# Side-chain replacements in a minibinder against a Belnapia receiver domain

The starting design is a 94-residue minibinder that lays two helices against a response regulator receiver domain-containing protein from Belnapia. All structures and outcomes here are computed, and none is measured experimentally.

Target: MTVLLVEDDAVVRLTLADFFEAAGLEFLEVGTAEDAMAILDNPAQPISVLVTDLDLGSGDNGLALAAKVRQRRPGLRVIYETGSAEMLAGRTLAGWEQVFYKPFSPSALTATVSALSGSRPLRNYPGRQRHS

Starting design: SLAERYLQQALALMYSYIRVIERYPGLSRETLEKMIEWLYRYTVKYVFLDPESFDRMLRRIAEEAGRSSNPKVRFVLREALRRLERHKAREARQ

Modelled complex:
Amino acid sequence: MTVLLVEDDAVVRLTLADFFEAAGLEFLEVGTAEDAMAILDNPAQPISVLVTDLDLGSGDNGLALAAKVRQRRPGLRVIYETGSAEMLAGRTLAGWEQVFYKPFSPSALTATVSALSGSRPLRNYPGRQRHS
Amino acid sequence: SLAERYLQQALALMYSYIRVIERYPGLSRETLEKMIEWLYRYTVKYVFLDPESFDRMLRRIAEEAGRSSNPKVRFVLREALRRLERHKAREARQ
Repeated sequence: MTVLLVEDDAVVRLTLADFFEAAGLEFLEVGTAEDAMAILDNPAQPISVLVTDLDLGSGDNGLALAAKVRQRRPGLRVIYETGSAEMLAGRTLAGWEQVFYKPFSPSALTATVSALSGSRPLRNYPGRQRHS
Repeated sequence: SLAERYLQQALALMYSYIRVIERYPGLSRETLEKMIEWLYRYTVKYVFLDPESFDRMLRRIAEEAGRSSNPKVRFVLREALRRLERHKAREARQ
């Protein structure tokens, strides 16, 4: 399992899971930062990509979550999803961070995840008709 | 082209919603209303930039709504279509 999806909104979570499944990604999905950390406490879970909403309702927000996950998994790549640029105002994203603003394209986000998880990056390759 | 990419992305979102609704028959009305809102907002923000793509999107939504026997699918698509048609009419007045 290489992708951890953290999303408390059922529409967003079920939709992204549908796209991830169709793309052949291995993933786990949870609704809270607490459940995400429970997944990461299992060393057998090879999480390499985190996809998280910045606003997770209660508990840690997605930025705090990403910082905690990164401490446990220093090679982790992170994609944030947010409806508000204000949560990222003044922040320069590191090379391991990317953001999608709502309303985003689930297919575009899925392609980014595939490239980050070590799947073939050729989905972003213009002029080719291949999709993995 | 960028316009075709946005159109294909909006279509993919619509078909994903159809699959999700059919897979999970217990989805709440609140969830269905969020689907309507996301489909509407994405289409307005990105697909409406190209009038031909927008019209193609509206035609495809109408086609899928008429094709489906699932009342929740029909509800989501018809409401999204109604809102998008209203948006187009408002913008034509300007």

On the binder's first helix, A12, S16, Y17, R19 and V20 cover a target helix bearing V11, L14, T15, D18 and F19, while binder Q9 and L13 reach target S105 and P106. The second binder helix runs from target D9 and V11 to the target loop at P103, F104 and S105.

## Round 1: S16T

Problem: What does an extra methyl group, from S16T, do in the first helix?

Solution: Predicted affinity falls sharply. Binder S16 hydrogen-bonds to target D18 and rests against F19, whereas the threonine variant has no reliable modelled placement. The site may be too tight for a branched side chain.

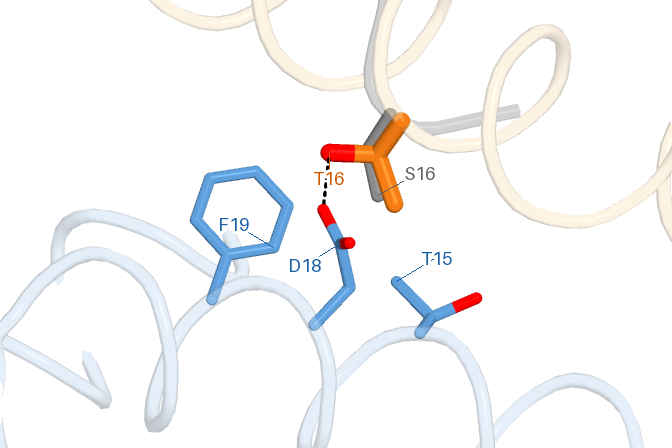
S16T near target T15, D18 and F19, with the old side chain gray, the new one orange and target residues blue. Only one of the repeated predictions is pictured each time, with dashes for its possible hydrogen bonds; the description keeps to bonds found in a majority of the models.

## Round 2: M35I

Problem: How does M35I, exchanging a flexible chain for a branched one, fare in the second helix?

Solution: It ranks lower than the start. Both residues touch target V11. Elsewhere, binder Y46 gains a hydrogen bond to the target P103 backbone, but binder V20 loses target D18, suggesting that branching shifts the fit unfavorably.

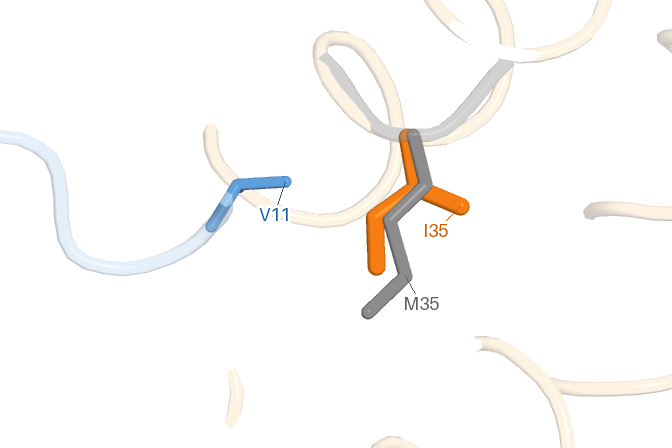
M35I beside target V11.

## Round 3: Y46V

Problem: Does removing a ring from the second helix with Y46V matter?

Solution: The replacement is predicted to be neutral. Binder Y46 only grazes target P103 and valine makes no lasting contact, so there seems little to lose.

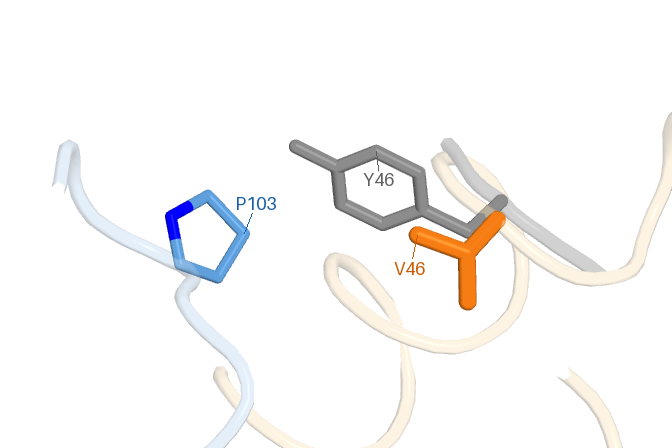
Y46V near target P103.

## Round 4: K34R

Problem: What follows when K34R changes the shape of a positive side chain in the second helix?

Solution: Predicted affinity holds about level. Arginine, like lysine, forms a salt bridge with target D9 and lies against D9 and V11, so either cation appears to serve.

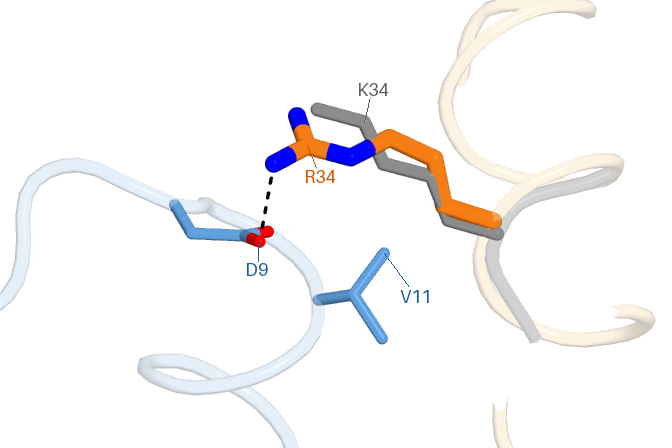
K34R with target D9 and V11.

## Round 5: L13W

Problem: How does the first helix respond to the large aromatic side chain of L13W?

Solution: The variant ranks far lower. Binder L13 sits against target P106, but with tryptophan no dependable binding arrangement emerges. Crowding is a plausible cause.

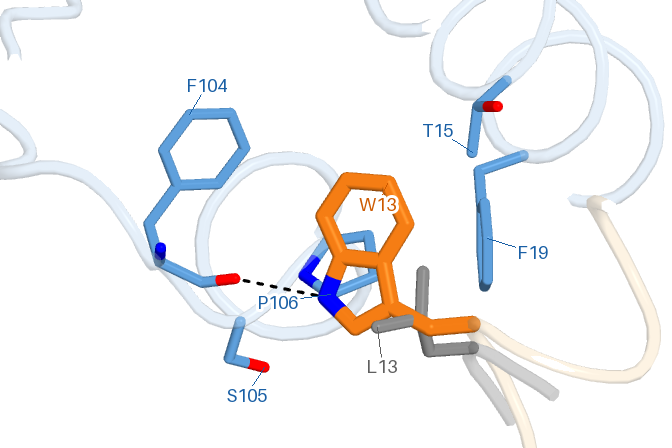
L13W among target T15, F19, F104, S105 and P106.

## Round 6: L13F

Problem: What about a single ring at that position, L13F?

Solution: This is also predicted to be strongly deleterious. Leucine's fit against target P106 again gives way to an uncertain complex, suggesting that the space suits an aliphatic chain better than either aromatic.

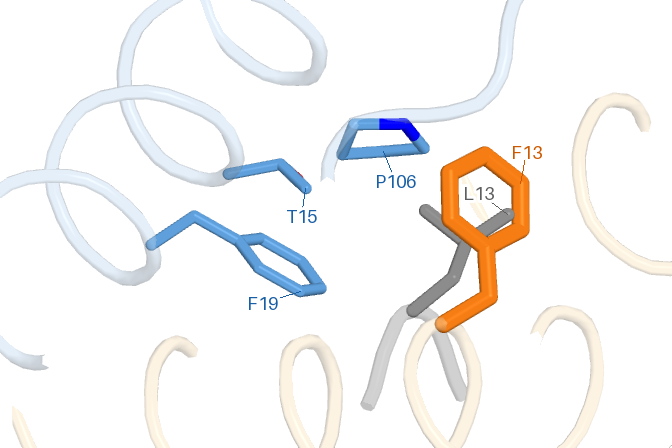
L13F near target T15, F19 and P106.

## Round 7: S16N

Problem: How does an amide compare with a hydroxyl in S16N?

Solution: Predicted affinity falls steeply. Asparagine could in principle donate serine's hydrogen bond to target D18, yet the binder cannot be placed with confidence. Polarity apparently does not make up for the added size.

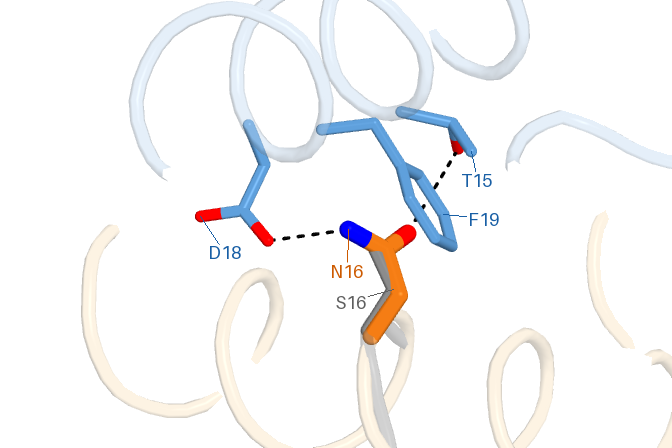
S16N facing target T15, D18 and F19.

## Round 8: T31E

Problem: What happens when T31E puts a longer, acidic side chain on the second helix?

Solution: Predicted affinity rises greatly, making this the best design so far, and T31E is carried forward. Glutamate touches target V11 as threonine does, while binder Y17 loses its contact with V11. These contacts do not explain the gain, although glutamate's greater preference for helices may contribute.

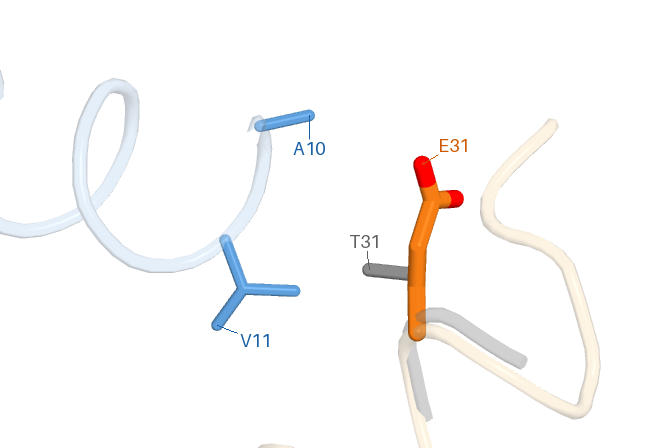
T31E beside target A10 and V11.

## Round 9: E31D

Problem: Does shortening the new acid with E31D make a difference?

Solution: It ranks about level with the best design so far, and E31 stays. Both acids meet target V11. Since aspartate is a poorer helix former, their shared charge may matter more than length or helix preference.

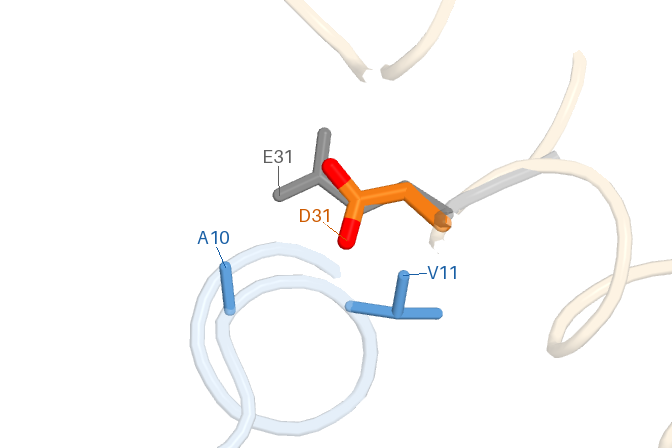
E31D beside target A10 and V11.

## Round 10: R41D

Problem: What is the effect of reversing a charge on the second helix with R41D?

Solution: The replacement is predicted to be beneficial and joins T31E in the best design so far. Aspartate keeps arginine's contact with target P103, and binder W38 now also reaches target T15 and P106. A shorter or negative side chain may let this helix settle more closely.

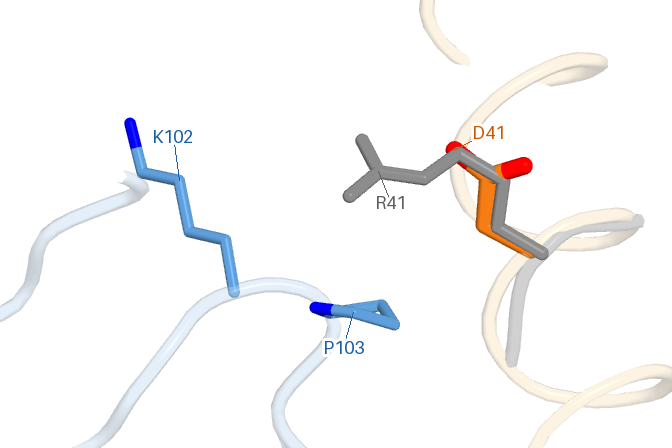
R41D near target K102 and P103.

## Round 11: Y42F

Problem: How does the second helix fare when Y42F removes a hydroxyl?

Solution: Predicted affinity is essentially unchanged. Either ring lies along target P103, F104 and S105, so the hydroxyl appears dispensable.

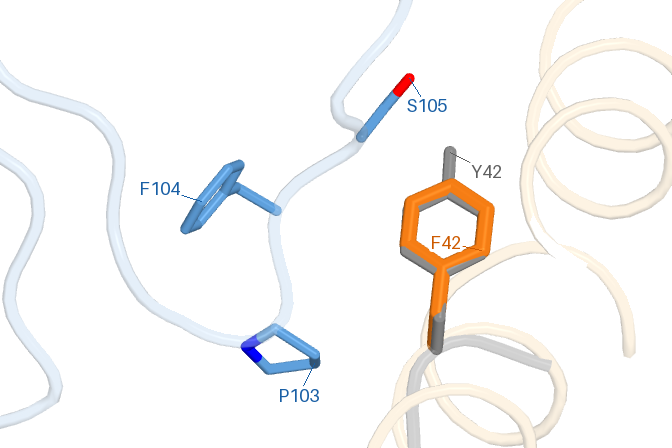
Y42F against target P103, F104 and S105.

## Round 12: E31D

Problem: With binder D41 now in place, how does E31D rank?

Solution: It is again predicted to be neutral. Contact with target V11 persists with either acid, and the design keeps glutamate.

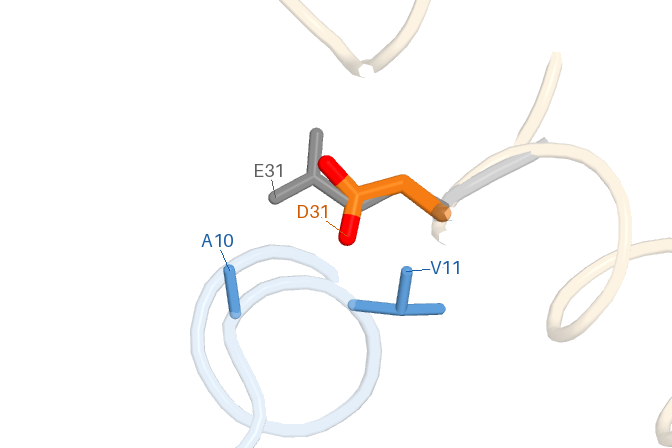
E31D with target A10 and V11.

## Round 13: S16E

Problem: What does an acid on the first helix, S16E, bring?

Solution: The variant ranks far below the best design so far. Glutamate touches target D18 and F19, but sets a negative charge beside D18 where serine offers a hydrogen bond. Binder R19 loses its salt bridge to D18, and binder V20 parts from target L14 and D18. Repulsion probably compounds the cost of size.

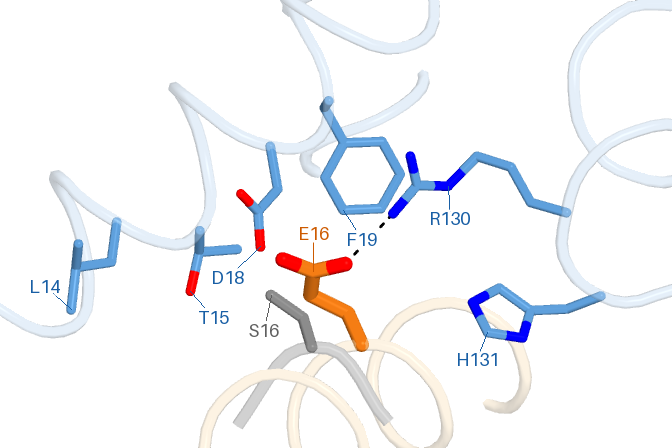
S16E with target residues including L14, T15, D18 and F19.

## Round 14: S16F

Problem: How does a hydrophobic ring behave at the same position, in S16F?

Solution: Predicted affinity falls a long way. The binder docks differently, with phenylalanine against target V12, T15, F104 and P106 instead of serine's partners, D18 and F19. The ring presumably cannot fit the original arrangement, and its new contacts do not compensate.

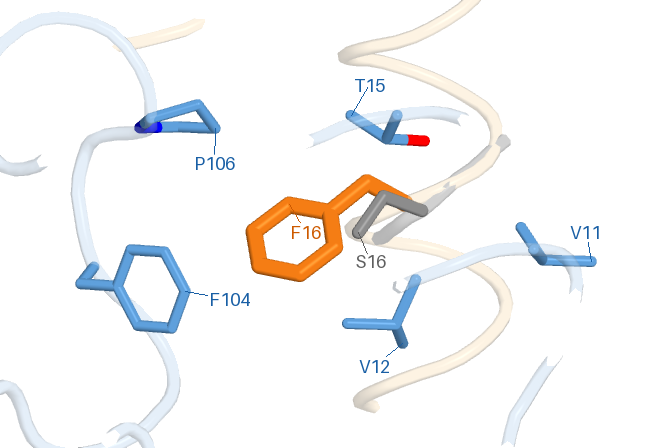
S16F near target V11, V12, T15, F104 and P106, with the old binder overlaid on the new pose.

## Round 15: Y24F

Problem: What does Y24F change in the loop between the binder's first two helices?

Solution: The ranking hardly moves. Both residues lean on target L14, a nonpolar contact that seems to need no hydroxyl.

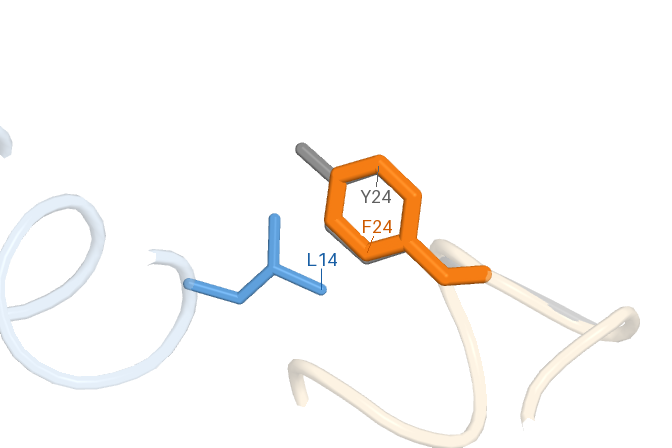
Y24F beside target L14.

## Round 16: R5T

Problem: What comes of removing a positive charge early in the first helix with R5T?

Solution: The effect is predicted to be neutral. Neither side chain keeps in touch with the target, consistent with a position outside the interface.

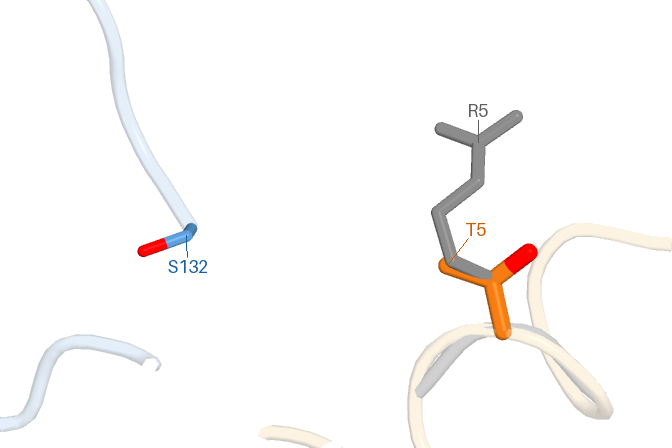
R5T with target S132.

## Round 17: Y42L

Problem: How does an aliphatic chain compare with a ring in Y42L?

Solution: The two rank about equally. Leucine retains target F104 and S105 but gives up P103, and binder Y17 loses target T15. The remaining packing appears sufficient.

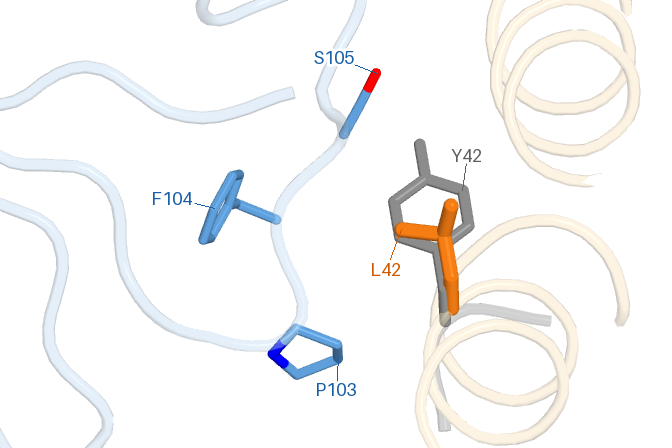
Y42L near target P103, F104 and S105.

## Round 18: L27I

Problem: Does moving a side-chain branch with L27I affect the binder's loop?

Solution: Predicted affinity stays much the same. Leucine only brushes target L14 and isoleucine has no persistent contact, so this position probably contributes little directly.

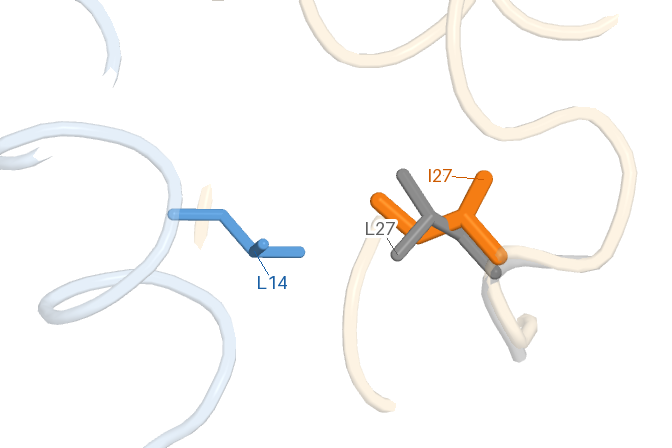
L27I near target L14.

## Round 19: W38F

Problem: What happens when W38F puts a smaller aromatic on the second helix?

Solution: It is predicted to be neutral, and W38 stays. Tryptophan touches target V12, T15, P103, F104 and P106 and hydrogen-bonds to the F104 backbone. Phenylalanine keeps only the packing against P103 and F104. The contacts do not explain why these losses cost so little.

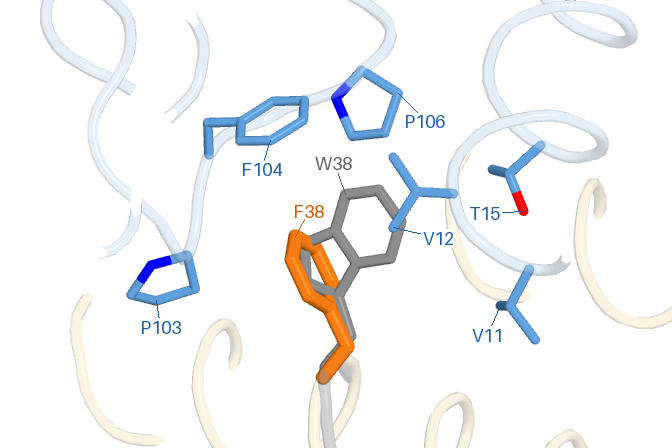
W38F among target V11, V12, T15, P103, F104 and P106.

## The resulting design and what the target wants

The best design overall carries T31E and R41D. It ranks far higher than the start, and its interface is predicted with confidence.

Final design: SLAERYLQQALALMYSYIRVIERYPGLSREELEKMIEWLYDYTVKYVFLDPESFDRMLRRIAEEAGRSSNPKVRFVLREALRRLERHKAREARQ

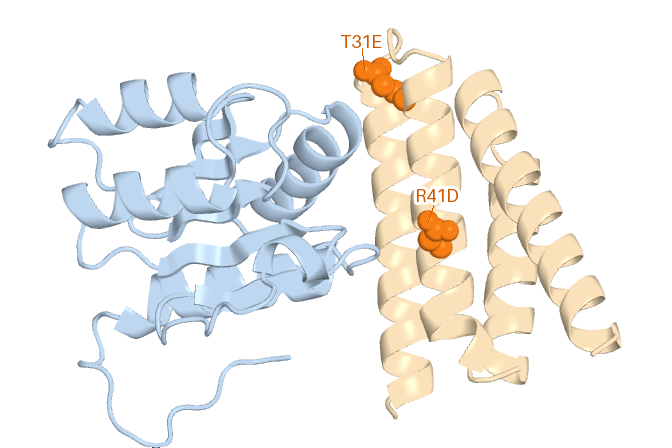
The whole final complex, with the target pale blue, the binder pale orange and the side chains from T31E and R41D as orange spheres.

On the first helix, the predictions favor a close fit: a small serine at binder position 16 against target D18 and F19, and leucine at 13 against target P106. Around these in the final model, binder R19 and R23 form salt bridges with target D18, R23 also pairs with target E21, and binder V20 and Y24 cover target L14.

On the second helix, they favor either acid at 31 and methionine over isoleucine at 35, both beside target V11, and aspartate over arginine at 41 beside target P103. Lysine or arginine at 34 suits target D9. The target loop around F104 accepts tryptophan or phenylalanine at binder position 38, and tyrosine, phenylalanine or leucine at 42.

Above all, the predictions favor avoiding aromatic bulk at binder position 13 and side chains larger than serine at 16, whether polar, acidic or hydrophobic.